Side-chain changes in a minibinder against a hemerythrin-like protein

The target was a hemerythrin-like domain-containing protein from Propionibacteriales: MDDSTMLELWDRVTGHVSFLVHDLMPFVSVEEEILYPALAVAADTATPVDVLRAHQVEISRLAAELDEGRRSLPLGEEAGWRAVRRTLAGVHAIARLYFTVEDEVILPLLESDLDPHEAEELEDALRAVARTNTTSHDFQQA

The starting design was a minibinder of 63 residues: LFFLYLFLIYVIASGASDESFEFAKEFVEEITKDNEENKKEAKEIVKIPEKFREKAKLRKALQ

Structure prediction before any mutation:
Amino acid sequence: MDDSTMLELWDRVTGHVSFLVHDLMPFVSVEEEILYPALAVAADTATPVDVLRAHQVEISRLAAELDEGRRSLPLGEEAGWRAVRRTLAGVHAIARLYFTVEDEVILPLLESDLDPHEAEELEDALRAVARTNTTSHDFQQA
Amino acid sequence: LFFLYLFLIYVIASGASDESFEFAKEFVEEITKDNEENKKEAKEIVKIPEKFREKAKLRKALQ
Repeated sequence: MDDSTMLELWDRVTGHVSFLVHDLMPFVSVEEEILYPALAVAADTATPVDVLRAHQVEISRLAAELDEGRRSLPLGEEAGWRAVRRTLAGVHAIARLYFTVEDEVILPLLESDLDPHEAEELEDALRAVARTNTTSHDFQQA
Repeated sequence: LFFLYLFLIYVIASGASDESFEFAKEFVEEITKDNEENKKEAKEIVKIPEKFREKAKLRKALQ
């Protein structure tokens, strides 16, 4: 892997770390706040929530690995950057699985108690919390 | 793909930059590309957030 390719990878990793920290992980946190209590009641067990939380933990671990790699690995450390590229592929895989579980397992559980009107209310709640979190992109809690 | 749609709406509502929103769209396309039904649906669900974002930018620019 030459320096040009490592710089390209550094750029991709930097973009992914920002995306995970500022967009995906905050969204998952909002889901935890808004969605998970209703899910635990609808499923009459914590198991679906525990599954989603396990994915959150892994997403956070991978984000931390990417951030550490981009901050600490000098260009020219080929083996280190190959490991970072594998971690990046893991981010795509865990995110794919997370949203697949939500669509294939979580949504059917909620649909027993959610009609289209309640789905619109969930979307509106997400928008409202997202607007409150605008200052999180500027390092302020909302 | 309901939760991916909600994610894109969240990104727009949180005030993410154009670069962040484009990244989010590319991420959604990347994680859906291996399932033909999801790939087709992902192309449709990104259109609504794109239109909403363009309207918000026009409104802000006209102020």

The site lay across several target helices. The binder's first helix set Phe3, Leu6, Phe7 and Tyr10 against a largely hydrophobic surface that included the target's Leu24, Phe27, Phe99 and Leu107. Its second helix laid Phe23, its own Phe27 and Ile31 along the target's Phe19, His92 and Ala95. Among these sat charged target residues, including Asp23, Arg96 and Arg127.

Every structure, and every verdict on binding, came from computation rather than measurement. Each step started from the best design so far, and only improvements were carried forward.

The first step changed serine 20 to arginine, and in the model this appeared to leave the binder better at binding the target. The serine, on the second helix, had only grazed the target's Asp23. Arginine, longer and positively charged, formed a salt bridge with that aspartate and a hydrogen bond to the backbone of the target's His22. These probably outweighed a backbone hydrogen bond lost at the binder's Ile31. The mutation was kept.

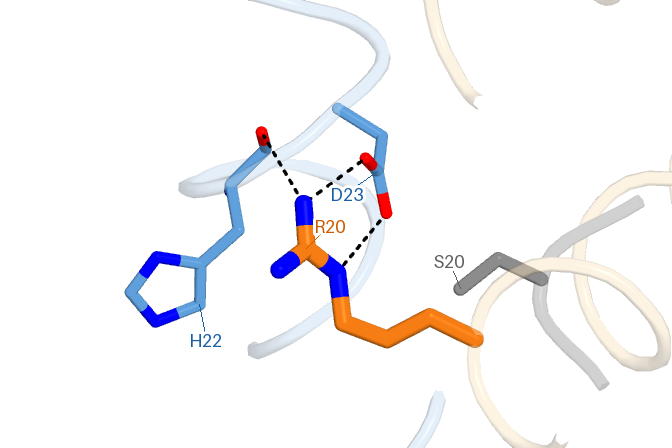
Serine 20 to arginine, with the old side chain gray, the new one orange, and the target's His22 and Asp23 blue. In every panel, a dashed line is a polar contact in that particular model; the discussion ignores those that don't recur across predictions.

The leucine 4 to tyrosine variant was set against the best design so far, and its predicted binding was about the same. Either side chain rested on the target's Phe99 from the first helix, so the ring and hydroxyl seemed to add nothing. Leucine stayed.

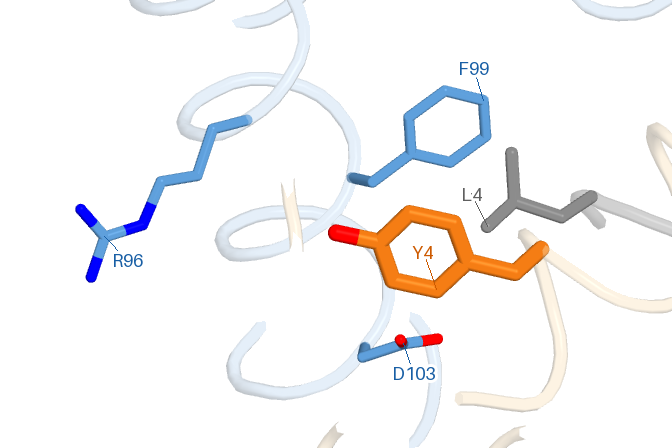
Leucine 4 to tyrosine, beside the target's Arg96, Phe99 and Asp103.

For phenylalanine 27 to leucine, the modelled interface bound far worse. The binder's ring had spanned the target's His16, Phe19, Val91, His92 and Ala95, whereas leucine reached only Phe19. The smaller side chain probably left this patch underfilled.

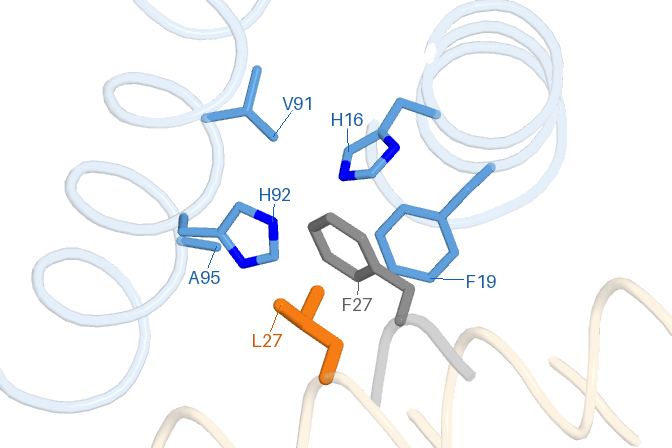
Phenylalanine 27 to leucine, among the target's His16, Phe19, Val91, His92 and Ala95.

Changing tyrosine 10 to glutamine was predicted to make the binder less potent. Glutamine still met the target's Phe27 and picked up Ala130, but let go of Pro26 and Val30. A flexible, polar side chain presumably covered this nonpolar surface less well than a ring.

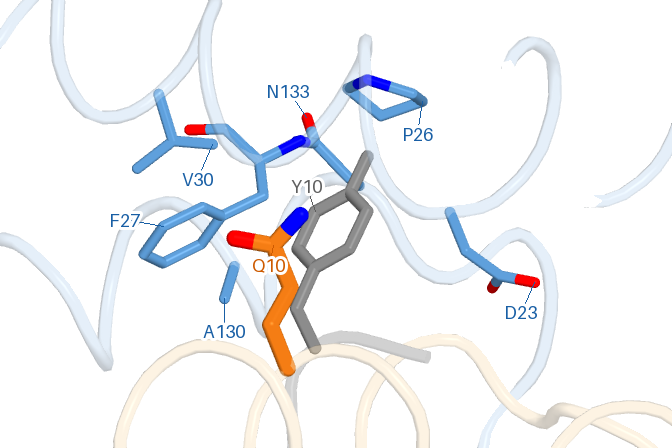
Tyrosine 10 to glutamine, near the target's Pro26, Phe27, Val30 and Ala130.

Phenylalanine 2 to arginine and phenylalanine 7 to leucine together appeared to weaken binding in the model. Both lay in the first helix, where position 2 lost touch with the target's Glu123, and position 7 with its Phe19 and Asp23. Either loss could have been responsible.

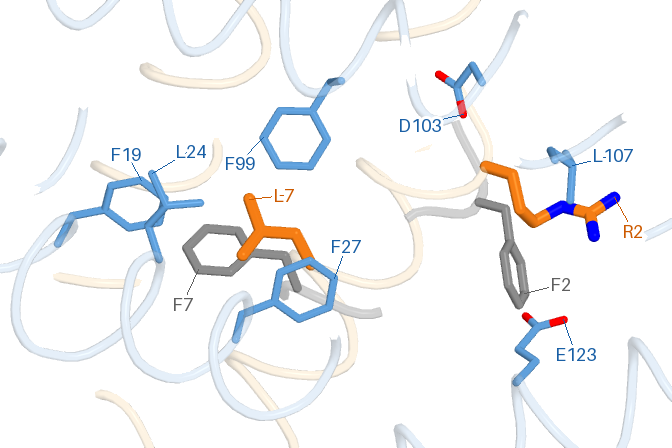
Phenylalanine 2 to arginine and phenylalanine 7 to leucine, with the target's Phe19, Phe99, Leu107 and Glu123.

When isoleucine 12 to tyrosine was compared with the best design so far, computed binding was essentially indistinguishable. Although on the first helix, neither residue made lasting contact with the target, and isoleucine remained.

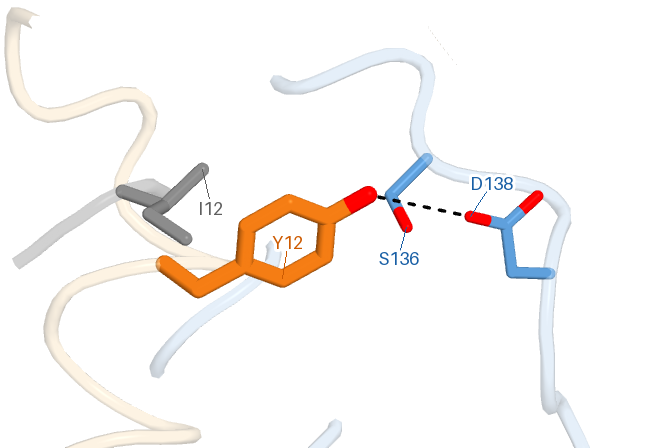
Isoleucine 12 to tyrosine, with the target's Ser136 and Asp138.

With isoleucine 31 to tyrosine and glutamine 63 to tyrosine, the predicted interface bound far worse. Tyr31 gained hydrogen bonds to the target's Arg96 and Thr100 and leaned on Phe99, but left His92 and Ala95. At the binder's tail, position 63 lost a faint contact with the target's Asp138. Other contacts shifted too, suggesting that the bulkier Tyr31 disturbed the fit, though it was never tested alone.

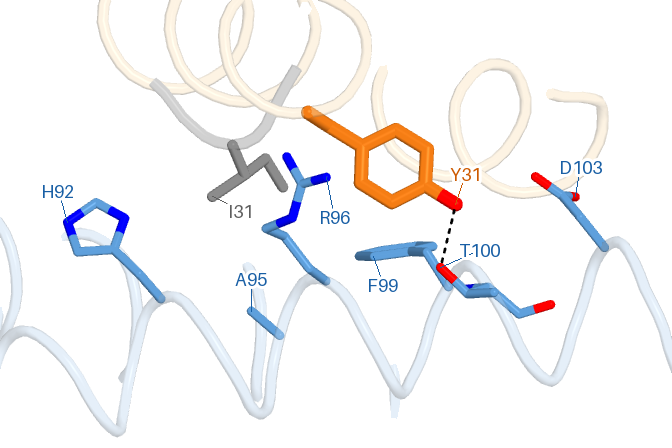
Isoleucine 31 to tyrosine, near the target's His92, Ala95, Arg96, Phe99 and Thr100.

Leucine 1 to isoleucine, paired with aspartate 34 to asparagine, rendered the binder much less potent by prediction. Ile1 made a backbone hydrogen bond to the target's Asp103, while the neutral Asn34, in a loop, gave up the aspartate's salt bridge with the target's Arg96. The missing charge was a plausible cause, but the pairing left that open.

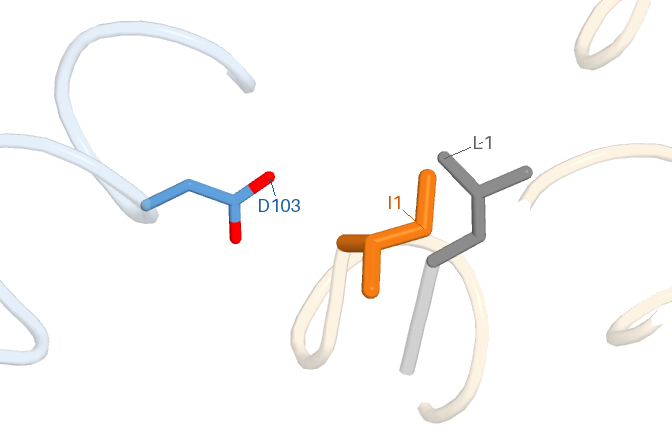
Leucine 1 to isoleucine, beside the target's Asp103.

In the model, proline 49 to alanine appeared to improve binding, and it was carried forward. Neither residue steadily touched the target, so contacts did not explain the gain. Alanine generally suits a helix better than proline and may have steadied the binder's third helix.

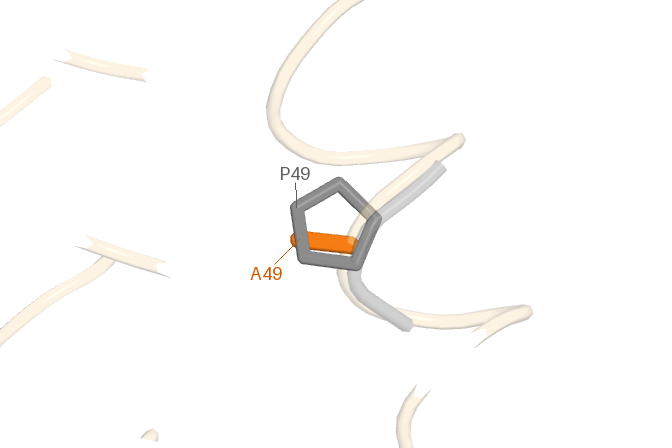
Proline 49 to alanine, with the old binder laid onto the new pose and no target residue close enough to draw.

Set against the best design so far, arginine 20 to histidine was inferior in predicted binding. Histidine made hydrogen bonds to the target's Ser18, Asp23 and Gln140, but the salt bridge was gone, and the binder's Phe27 slipped from the target's His16 and Val91. Extra hydrogen bonds from a mostly neutral ring apparently could not replace the charge.

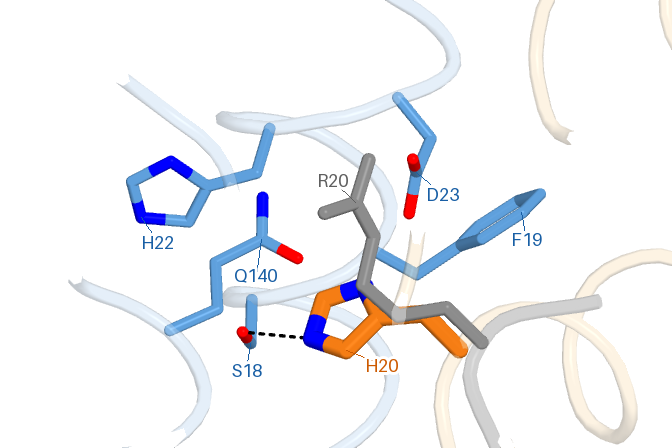
Arginine 20 to histidine, with the target's Ser18, Asp23 and Gln140.

For phenylalanine 7 to tryptophan, the computed interface bound far worse. Phenylalanine had nestled among the target's Phe19, Asp23, Leu24, Phe27 and Phe99. Tryptophan added a hydrogen bond to the backbone of Asp23 but lost Leu24, and the binder's Phe27 again shed contacts. The larger ring probably could not seat as well.

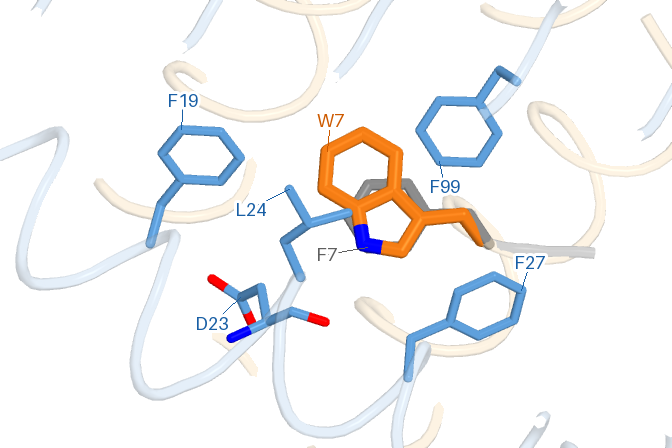
Phenylalanine 7 to tryptophan, among the target's Phe19, Asp23, Leu24, Phe27 and Phe99.

Glutamate 29 to leucine and phenylalanine 52 to glutamate were together predicted to make the binder more potent, and both were kept. Position 29 had no stable target contact before or after. On the third helix, Glu52 turned a glancing contact with the target's Arg127 into a salt bridge, and the binder's Ile31 regained its backbone hydrogen bond to the target's Arg96. The new charge pair offered a likely explanation, although neither mutation was isolated.

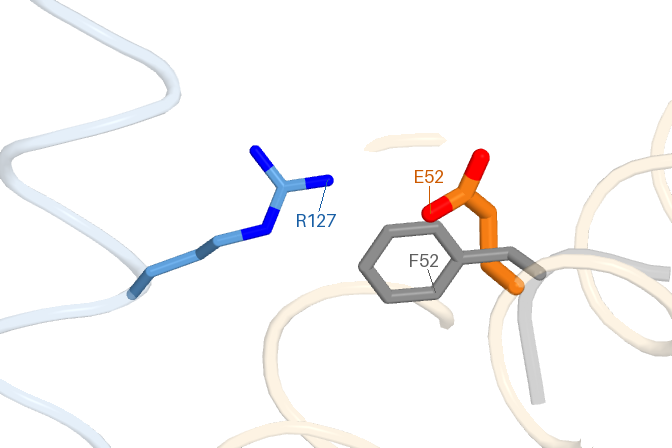
Phenylalanine 52 to glutamate, beside the target's Arg127.

Phenylalanine 7 to leucine, this time with arginine 20 to glutamate, appeared to leave the modelled binder worse at binding. Leu7 no longer reached the target's Asp23 or Phe99, and Glu20 put a negative charge beside that same aspartate. Both could have hurt, despite a new salt bridge between the binder's Glu26 and the target's Arg12.

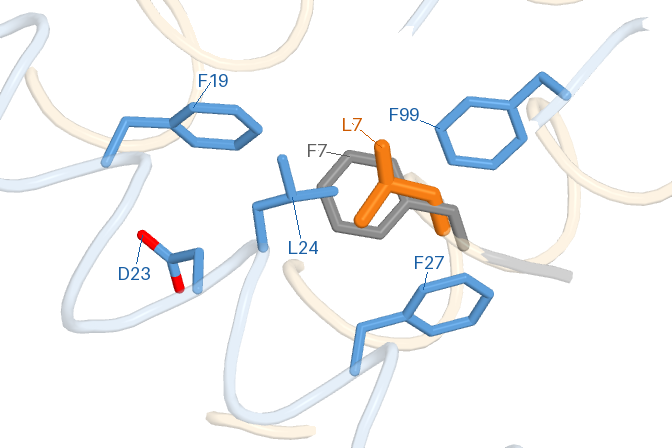
Phenylalanine 7 to leucine, among the target's Phe19, Asp23, Leu24, Phe27 and Phe99.

The arginine 20 to proline variant fell far below the best design so far in predicted binding. Proline merely brushed the target's Asp23, losing both the salt bridge and the hydrogen bond to His22. It may also have strained the second helix, which could explain the size of the drop.

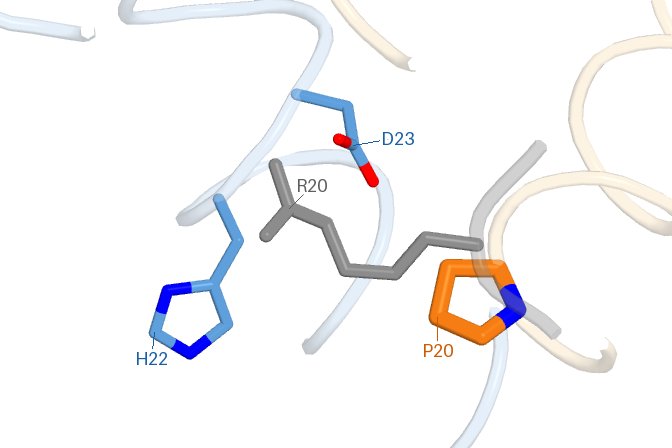
Arginine 20 to proline, with the target's His22 and Asp23.

With phenylalanine 7 to tyrosine, the modelled interface bound far worse. The ring kept the same neighbours, and only the binder's Leu6 parted from the target's Leu126, so contacts explained little. Perhaps the pocket had neither room nor a hydrogen-bonding partner for the hydroxyl.

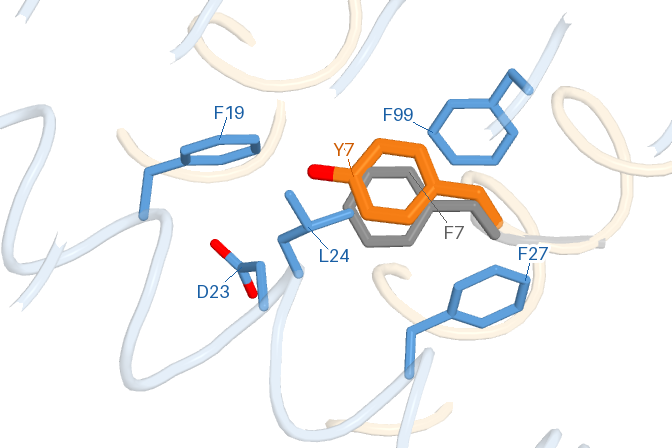
Phenylalanine 7 to tyrosine, among the target's Phe19, Asp23, Leu24, Phe27 and Phe99.

Phenylalanine 3 to valine with glutamate 30 to serine lowered the binder's expected potency. Val3 exchanged the target's Leu35 for its Phe27, while Ser30 hydrogen-bonded to the target's His92, against which glutamate had rested. Both side chains were smaller, and reduced packing at either could have mattered.

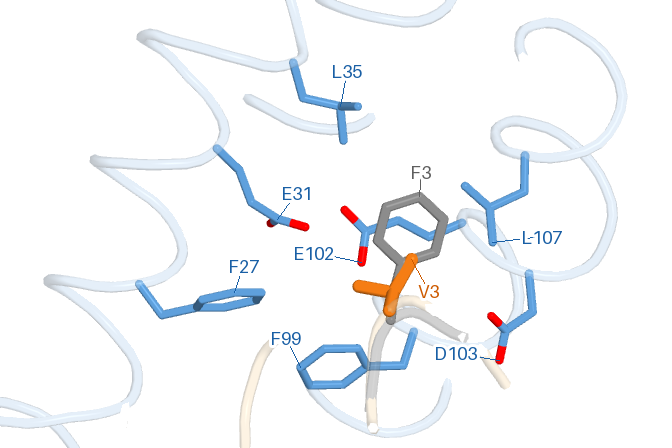
Phenylalanine 3 to valine, near the target's Phe27, Leu35, Phe99, Glu102 and Leu107.

In the model, phenylalanine 7 to tyrosine combined with tyrosine 10 to phenylalanine appeared to leave binding far weaker. Both rings kept their partners, though the binder's Ile31 lost the target's Phe99. The result echoed Tyr7 alone, so it said little about the hydroxyl at position 10.

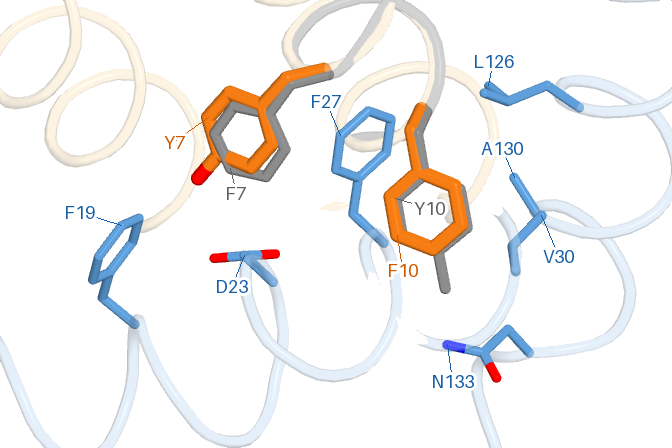
Phenylalanine 7 to tyrosine and tyrosine 10 to phenylalanine, with the target's Phe19, Asp23, Phe27, Val30 and Ala130.

The best design overall carried serine 20 to arginine, glutamate 29 to leucine, proline 49 to alanine and phenylalanine 52 to glutamate. Its interface was modelled with confidence, and its predicted binding was far better than the starting design's.

Its sequence was: LFFLYLFLIYVIASGASDERFEFAKEFVLEITKDNEENKKEAKEIVKIAEKEREKAKLRKALQ

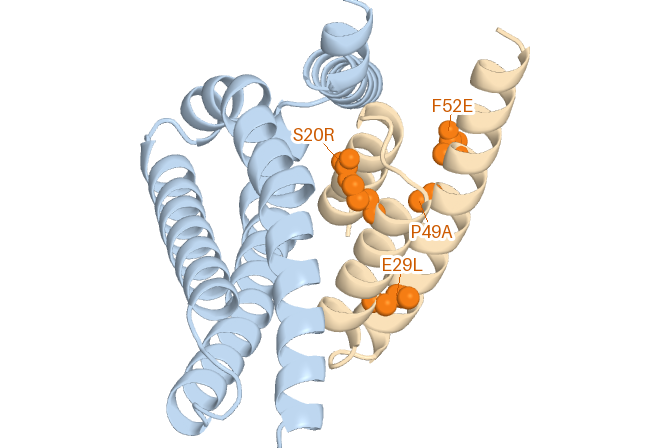
The final complex, with the target pale blue, the binder pale orange, and side chains that differ from the start as orange spheres.

So what did this target want from a binder? The predictions favored a hydrophobic core carried by the binder's Phe3, Phe7, Tyr10, Phe23, Phe27 and Ile31. The clearest preferences were for aromatic rings at positions 10 and 27 and for phenylalanine itself at position 7. Around that core they favored complementary charges, with the binder's Arg20 facing the target's Asp23 and, on the evidence of paired mutations only, its Asp34 and Glu52 facing the target's Arg96 and Arg127. Away from the interface, they preferred alanine to proline at position 49. The changes to avoid were enlarging the ring at position 7 or giving it a hydroxyl, trading the rings at 10 and 27 for smaller side chains, and removing the positive charge at 20.